Biochemist: The target is the DUF4189 domain-containing protein from Roseateles.
Target sequence: MIGFIRTCGAAAALTLGLLPVGRAQGDPGYDWSVIGTKVTAMEVTYMPDRILFAVEGNAGNCGSGTWLTYAGNQSDNAARQANVKAVYAALIAAKTTGTPIRIYGINSGCKVTFFYLG
Starting binder, a minibinder: GFFDDDEDDKEAIIRAFRRFIDEIASDSSYGASPEVVAQLRRLLRFLERDLRELRRARHRRRRPRSRRRIRRRLRRKLEAAVAIYLVFASP

Predicted starting complex, target first:
């Protein structure tokens, strides 16, 4: 019952969790996000099935330097592997240019669910 | 001359990379979202900028050490562009 920030009602602007900010993530589909991080390492062994890469700092419970994984989400395997190749190319470009990236993921298996370049 | 051969090769690689990005952007079978394409175009802009900087440094006869630094930055990005191409060429 209960502890929903919005349902407290008493704090239209200042809710229980002080966190109308948490509102934007009330149904996030991810455990963590890292905004403005940089790719520090990439690993090719499992391509094109999945990408392993590391970023600066922690990603939720995945400590600094931990391999993060991205495998795409398309049901058609050929389409999925094409997307994995495309994302891998974008990560090479971002690492090479020093471009910060925004990533979202889950703690289980340190999986990245999606990337954002803007 | 010798001074120009390296630049002509680099320009050719950059032109090929630009055409490849356009192909990736126009063909959905590559699986590249607009965000992916934008990131590849960002690398392309850095390549074009570094080539212009190298040409200016050679035209103005800048010190060899300065020209070598520019050349190394450009080479690293060219290597990345080739690596990106090979990713799409592999099975």
């Amino acid at each position: 019952m209960i502890g929903f920030i919005r349902t407290c009602g008493a704090a239209a602007a200042l809710t229980l969790g002080l966190l109308p900010v948490g509102r934007a993530q009330g149904d996030p589909g991810y455990d963590w996000s890292v905004i403005g991080t940089k790719v520090t390492a990439m690993e090719v062994t499992y391509m094109p099935d999945r990408i392993l890469f590391a970023v600066e700092g922690n990603a939720g419970n995945c400590g600094s330097g931990t391999w993060l994984t991205y495998a795409g989400n398309q049901s058609d395997n050929a389409a999925r592997q094409a997307n994995v190749k495309a994302v891998y190319a974008a990560l090479i470009a971002a690492k090479t240019t020093g471009t910060p990236i925004r990533i979202y993921g889950i703690n289980s298996g340190c999986k990245v669910t999606f990337f954002y370049l803007g | 001359g010798f001074f120009d051969d390296d630049e002509d090769d680099k320009e050719a690689i950059i032109r090929a990379f630009r055409r490849f990005i356009d192909e990736i952007a126009s063909d959905s079978s590559y699986g590249a979202s607009p965000e992916v394409v934008a990131q590849l175009r960002r690398l392309l802009r850095f390549l074009e900028r570094d080539l212009r900087e190298l040409r200016r440094a050679r035209h103005r006869r800048r010190r060899p050490r300065s020209r070598r630094r520019i050349r190394r930055r450009l080479r690293r990005k060219l290597e990345a562009a080739v690596a990106i191409y090979l990713v799409f060429a592999s099975p």
Every structure and effect discussed here is computed by a structural model, likely to hold but never verified by measurement. Take S29→N first, in a binder loop. Does this mutant retain, exceed or fall short of the predicted binding of the parent sequence, which here is the starting binder?

Structural biologist: It is predicted to retain it, so the parent sequence stays as it is. S29 only grazes the target's A82, and N29 does the same. Two contacts appear elsewhere, binder L43 with target T96 and binder F88 with target K85, but they bring no predicted gain. One small polar side chain has replaced another at the edge of the interface, which probably explains the similar result.

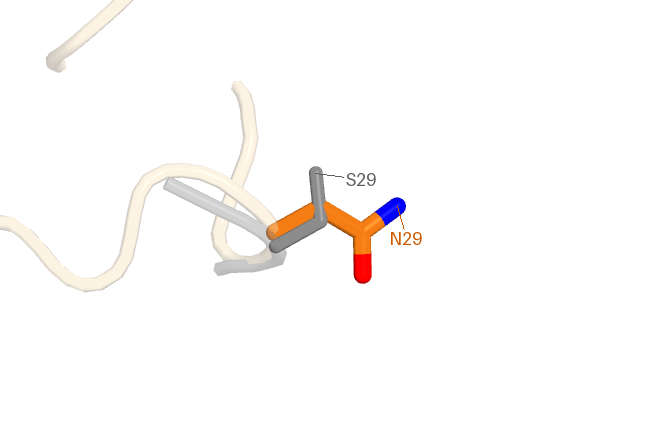
The S29→N replacement, with the old side chain gray and the new one orange; no target residue, which would be blue, is close enough to be drawn. Dashes in these pictures mark polar contacts in a single prediction; the text counts only contacts that most of the models share.

Biochemist: Next, L43→H + I84→L. L43 is on the binder's second helix and I84 on its third. How would this pair change the interaction with the target?

Structural biologist: It is predicted to weaken it greatly, and the parent sequence is kept. In the parent, L43 lies against the target's A93 and T97, while I84 covers A89 and I92. With both replaced, the model no longer settles on a way for the binder to dock. Histidine is more polar than leucine and may suit the A93 side of that contact poorly, but the pair doesn't show which replacement does the harm.

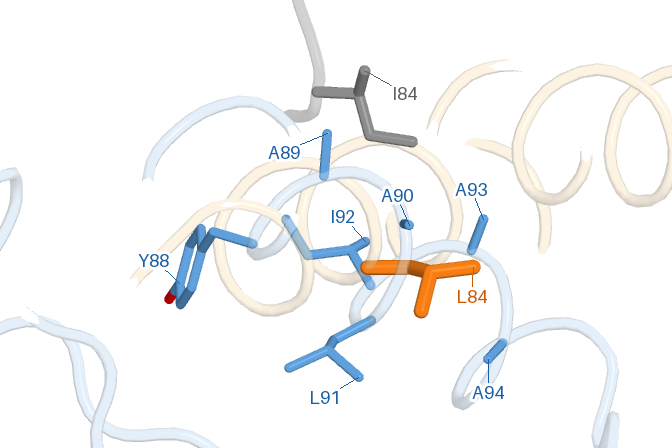
The I84→L replacement laid onto the earlier design's pose, near target residues Y88, A89, I92 and A93.

Biochemist: A83→E, on the third helix, puts a charged side chain where there was a methyl group. Is it correct to say that this mutant outperforms the parent sequence in predicted binding?

Structural biologist: Correct; it is predicted to do better, and E83 is carried forward. A83 makes no steady contact with the target, whereas E83 rests against the target's I92. The likely reason is size: glutamate is long enough to add a contact where alanine has none.

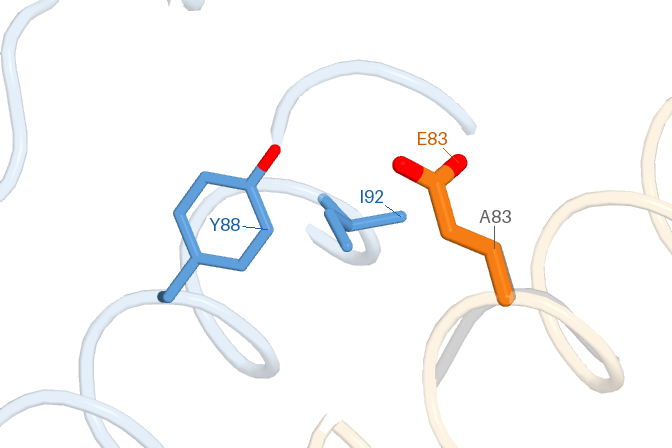
The A83→E replacement, with target residues Y88 and I92.

Biochemist: With E83 now in the parent sequence, consider Y30→I + Q39→E + V87→A + P91→E. Does this mutant retain, exceed or fall short of the parent's predicted binding?

Structural biologist: It is predicted to fall far short, so none of the four is kept. Q39, on the second helix, touches target residues A90, A93, A94, T99 and L117 and hydrogen-bonds to T97 and T99. V87, on the third helix, packs against K85 and Y88, while Y30 and P91 sit in loops and make only marginal contacts. The mutant has no reliable docked arrangement. A negative charge at 39, among mostly nonpolar neighbors, is a plausible problem, but the four changes can't be separated.

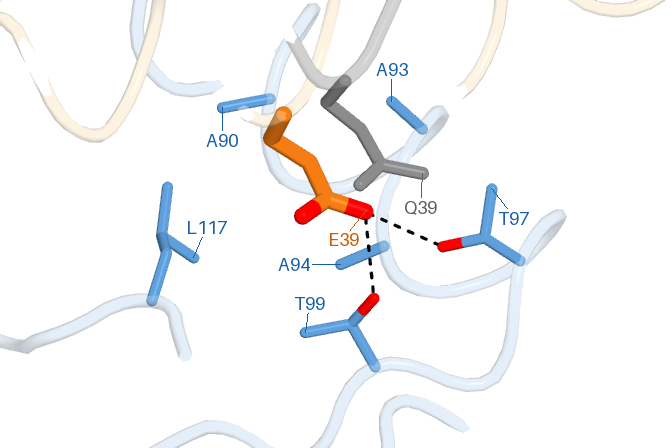
The Q39→E replacement, with target residues A90, A93, A94, T97, T99 and L117.

Biochemist: Now a mostly hydrophobic set: A32→Q + L43→F + F46→W + K77→M. How would it change the interaction?

Structural biologist: It is predicted to weaken it severely, and the parent sequence stands. L43 touches the target's A93 and T97, F46 also touches T97, and K77 lies along T96; A32 merely brushes A86. None of these contacts can be placed with confidence in the mutant. The larger rings at 43 and 46 may crowd the surface, though any of the four could be responsible.

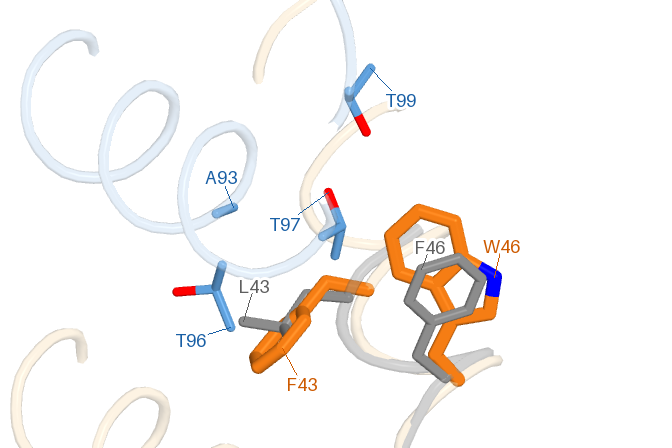
The L43→F and F46→W replacements laid onto the earlier design's pose, near target residues A93, T96, T97 and T99.

Biochemist: Consider Y30→W + V36→S + F88→D + S90→D. Is it correct to say that this mutant outperforms the parent sequence in predicted binding?

Structural biologist: Incorrect; it is predicted to do far worse, and the parent is retained. V36, on the second helix, packs against the target's A86 and A90. F88, on the third, covers K85, A86 and A89. Loop residue S90 hydrogen-bonds to K85 through its backbone, and Y30 is peripheral. The model finds no dependable pose once all four change. Replacing two nonpolar side chains, V36 and F88, with polar ones probably costs hydrophobic contact, although their separate shares are unknown.

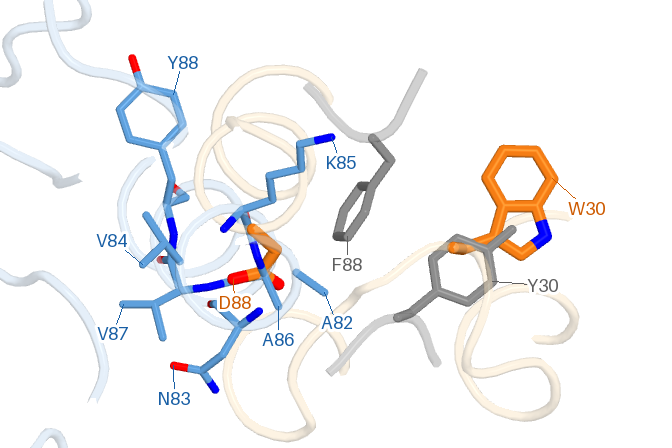
The Y30→W and F88→D replacements laid onto the earlier design's pose, near target residues A82, N83, K85, A86 and Y88.

Biochemist: What about K77→H + P91→D, one on the third helix and one in the loop after it? Does the mutant retain, exceed or fall short of the parent's predicted binding?

Structural biologist: It is predicted to retain it, so the parent sequence doesn't change. H77 keeps the contact with the target's T96 that K77 makes. D91 forms a salt bridge with the target's K85, where P91 has only slight contact. Opposite charges explain the new bridge, but it yields no predicted advantage for the pair.

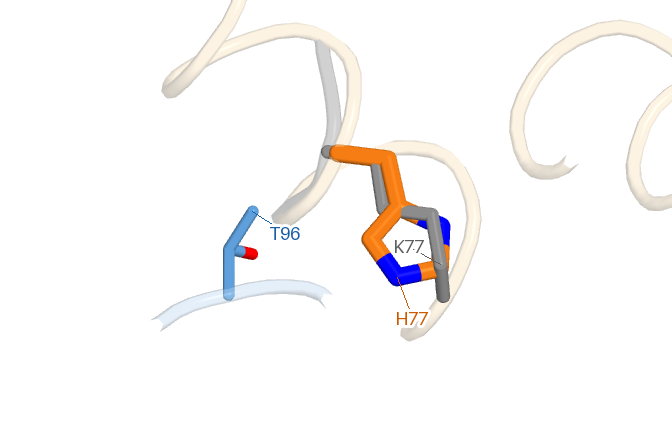
The K77→H replacement, with target residue T96.

Biochemist: Then Y30→F + G31→A + Q39→G + F46→K. How would this combination change the interaction?

Structural biologist: It is predicted to weaken it drastically; the parent is kept. Q39 gives up its broad contact with target residues A90, A93, A94, T99 and L117 and its hydrogen bonds to T97 and T99. F46 gives up T97, and the two loop residues were only lightly engaged. No clear docking remains. Glycine has no side chain with which to cover that patch, a likely contributor, but the other three changes may matter too.

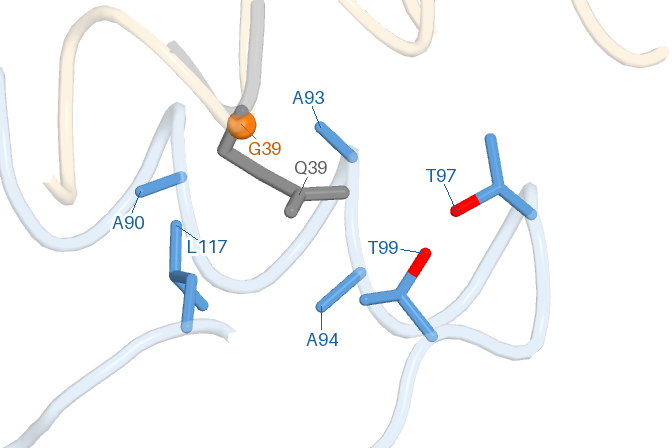
The Q39→G replacement, with target residues A90, A93, A94, T97, T99 and L117.

Biochemist: Return to position 83, with E83→N alone. Is it correct to say that this mutant outperforms the parent sequence in predicted binding?

Structural biologist: Incorrect; it is predicted to do far worse, and E83 stays. Glutamate rests against the target's I92, while the shorter asparagine only just reaches it. That fits a weaker contact, but not the size of the drop: the earlier A83 had no steady contact here either, and was predicted to be only plainly worse than E83. The contacts leave the rest unexplained.

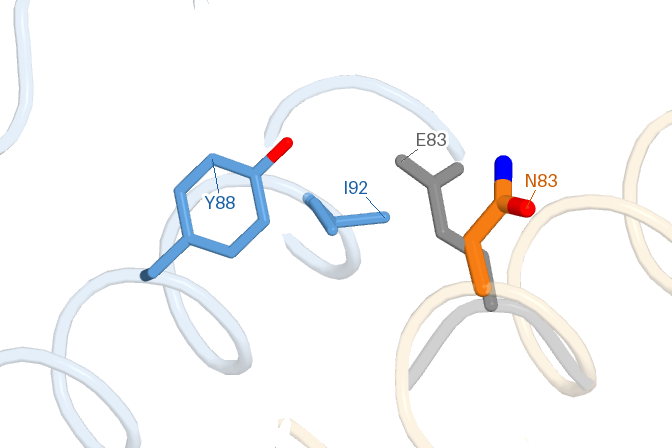
The E83→N replacement, with target residues Y88 and I92.

Biochemist: Now V36→E + L43→F + F46→G + F88→W. Does it retain, exceed or fall short of the parent's predicted binding?

Structural biologist: It is predicted to fall far short, and the parent sequence remains. The side chains replaced are those that meet the target's A86 and A90 (V36), A93 and T97 (L43), T97 (F46), and K85, A86 and A89 (F88). The mutant's position on the target is unresolved. A charged glutamate in place of V36 probably fits poorly beside two alanines, but the blame can't be assigned to it alone.

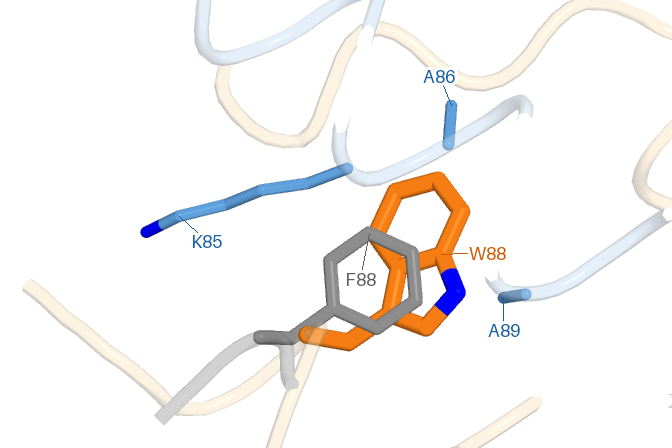
The F88→W replacement, with target residues K85, A86 and A89.

Biochemist: F88→E isolates that last position. How would it change the interaction?

Structural biologist: It is predicted to weaken it greatly, so F88 is kept for now. The phenylalanine covers the target's K85, A86 and A89; with glutamate there, the model loses any definite pose. Here the effect belongs to one replacement. Although a negative charge might attract K85, that evidently doesn't make up for losing a nonpolar side chain beside A86 and A89, which is the likely cause.

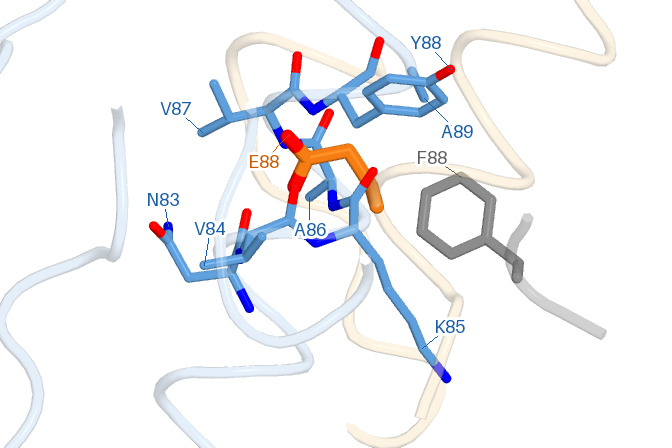
The F88→E replacement laid onto the earlier design's pose, near target residues K85, A86, Y88 and A89.

Biochemist: Next is L43→P + F46→W + A80→M + F88→W. Is it correct to say that this mutant outperforms the parent sequence in predicted binding?

Structural biologist: Incorrect; it is predicted to be far worse, and the parent is unchanged. L43 and F46 normally meet the target's T97, L43 also meets A93, A80 touches T96, and F88 covers K85, A86 and A89. None of that survives in a trustworthy pose. Proline tends to disrupt helices, and position 43 is within one, so it is a reasonable suspect, though not an isolated one.

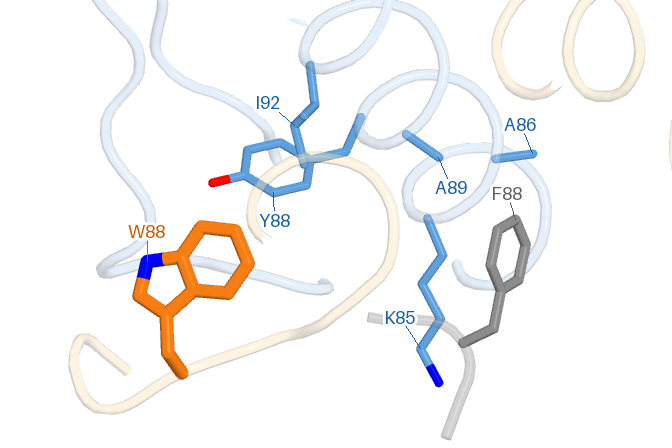
The F88→W replacement laid onto the earlier design's pose, near target residues K85, A86, Y88, A89 and I92.

Biochemist: Try Q39→M + F88→L. Does this mutant retain, exceed or fall short of the parent's predicted binding?

Structural biologist: It is predicted to exceed it by a wide margin, and both replacements are carried forward. M39 loses the hydrogen bonds to the target's T97 and T99 but still covers A90, A93, A94, T99 and L117. L88 keeps K85 and A89 while letting go of A86. Elsewhere, binder E35 gains contact with target Y116. A likely reason is that nonpolar methionine suits this mostly nonpolar patch better than glutamine, but the share owed to L88 is unknown.

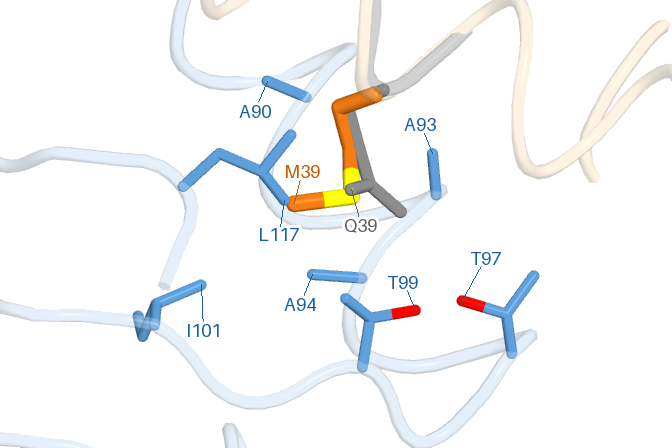
The Q39→M replacement, with target residues A90, A93, A94, T97, T99, I101 and L117.

Biochemist: With M39 and L88 in the parent sequence, how would I84→M change the interaction?

Structural biologist: It is predicted to weaken it, so I84 stays. M84 keeps the target's A89 and I92 and adds A93, and binder L88 regains A86. Against that, binder E83 loses its contact with I92. The longer methionine may disturb its neighbor, but the contact changes point both ways and don't settle the matter.

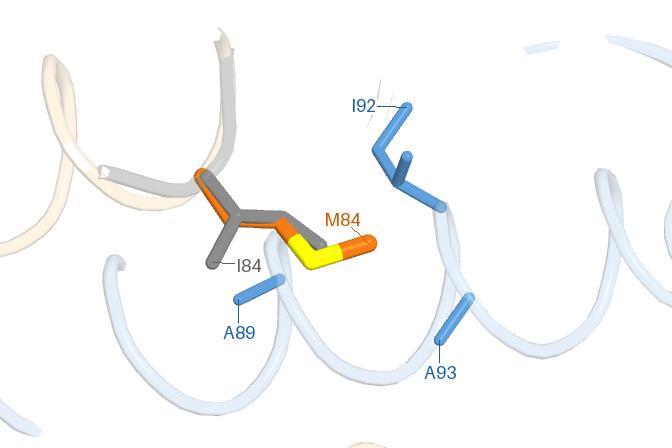
The I84→M replacement, with target residues A89, I92 and A93.

Biochemist: F46→Q tests position 46 alone. Is it correct to say that it outperforms the parent sequence in predicted binding?

Structural biologist: Incorrect; performance is predicted to be on par, and the parent keeps F46. Q46 still lies against the target's T97. Binder E35 loses Y116 and binder R42 loses a hydrogen bond to T99, with no net predicted cost. Glutamine is probably tolerated because its polar side chain is compatible with a threonine neighbor.

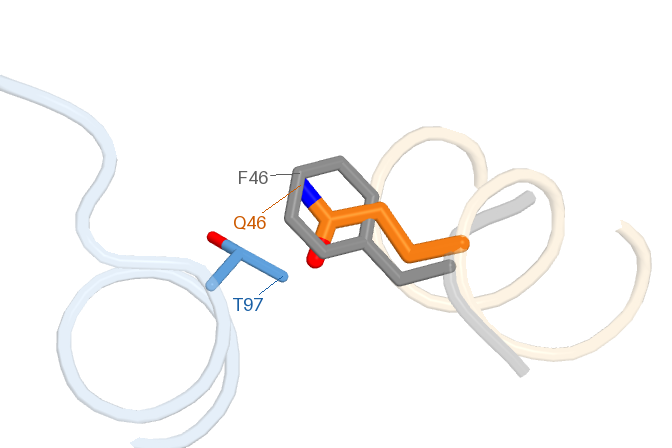
The F46→Q replacement, with target residue T97.

Biochemist: Now E7→P + I24→V + L40→Y + F46→H. The first two are on the first helix, the others on the second. Does the mutant retain, exceed or fall short of the parent's predicted binding?

Structural biologist: It is predicted to exceed it, and all four become part of the parent sequence. Positions 7 and 24 have no steady target contact before or after. H46 keeps T97. Y40 retains L40's contact with the target's A89, adds A90, and hydrogen-bonds to the backbone of A86. Binder I84 also gains A93 and L88 gains A86, while E83 loses a hydrogen bond to Y88. Tyrosine's larger, partly polar side chain plausibly helps, but the gain belongs to the group.

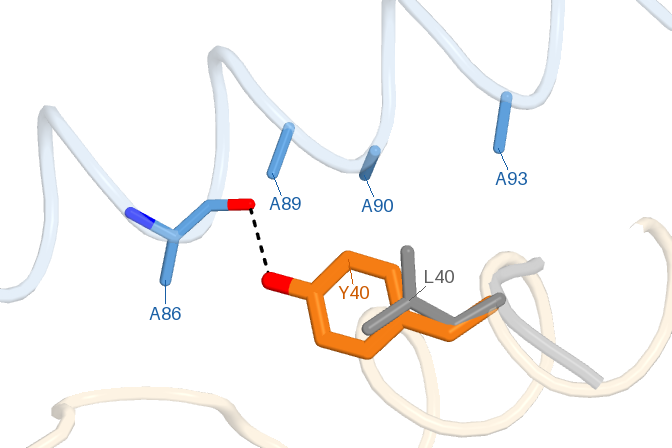
The L40→Y replacement, with target residues A86, A89, A90 and A93.

Biochemist: And A80→S, on the third helix: how would it change the interaction?

Structural biologist: It likely wouldn't change it, according to the prediction, so A80 remains. S80 keeps the contact with the target's T96 and adds a hydrogen bond to it, while binder L43 also reaches T96. Serine's hydroxyl makes the bond possible, yet no overall benefit is predicted.

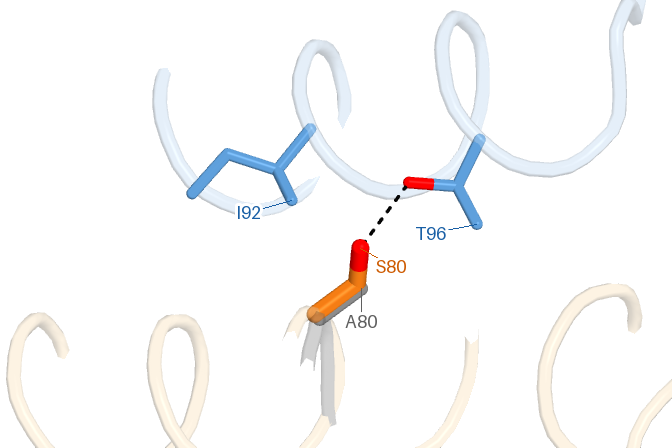
The A80→S replacement, with target residues I92 and T96.

Biochemist: Which sequence is the overall best, then?

Structural biologist: The one carrying E7→P, I24→V, Q39→M, L40→Y, F46→H, A83→E and F88→L, predicted to bind far better than the starting binder.
Final binder sequence: GFFDDDPDDKEAIIRAFRRFIDEVASDSSYGASPEVVAMYRRLLRHLERDLRELRRARHRRRRPRSRRRIRRRLRRKLEAAVEIYLVLASP

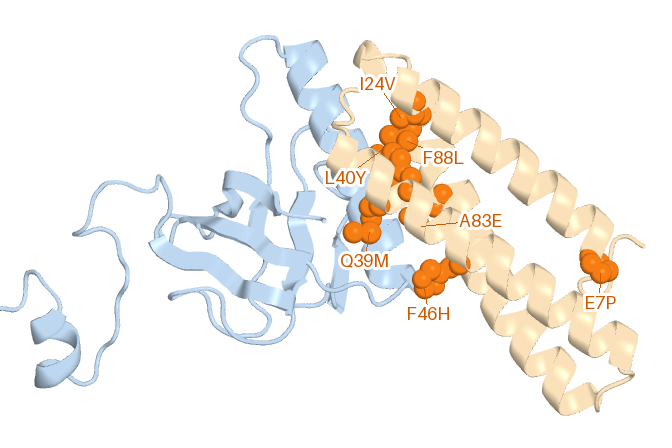
The whole final complex, with the target pale blue, the binder pale orange, and the side chains that differ from the start shown as orange spheres.

Biochemist: What does this target want from a binder?

Structural biologist: The predictions favor two binder helices laying mainly nonpolar side chains along the target's alanine-rich stretch from A86 to A94. Position 39 is central: methionine is favored, while glutamate and glycine appear only in failing groups. At 88, keep a nonpolar side chain; leucine sits in the best design, and glutamate alone is predicted to be ruinous. Tryptophan there fails only in company.

V36 and L43 are best left alone, since every group that changes either is predicted to fail, though no single replacement proves the point. I84 is favored over methionine. Tyrosine at 40 looks promising, with its credit shared. At 83, glutamate is favored over both alanine and asparagine.

Around the target's threonines there is more freedom. Position 46 accepts glutamine, and histidine within a successful group; 80 accepts serine; and 77 accepts histidine alongside P91→D. Near the target's K85, the final model has backbone hydrogen bonds from S90 and P91, and adding an acid at 91 brings no predicted gain. Above all, avoid trading nonpolar contact for charge beside the alanines, and don't count on an extra hydrogen bond or salt bridge to improve binding by itself.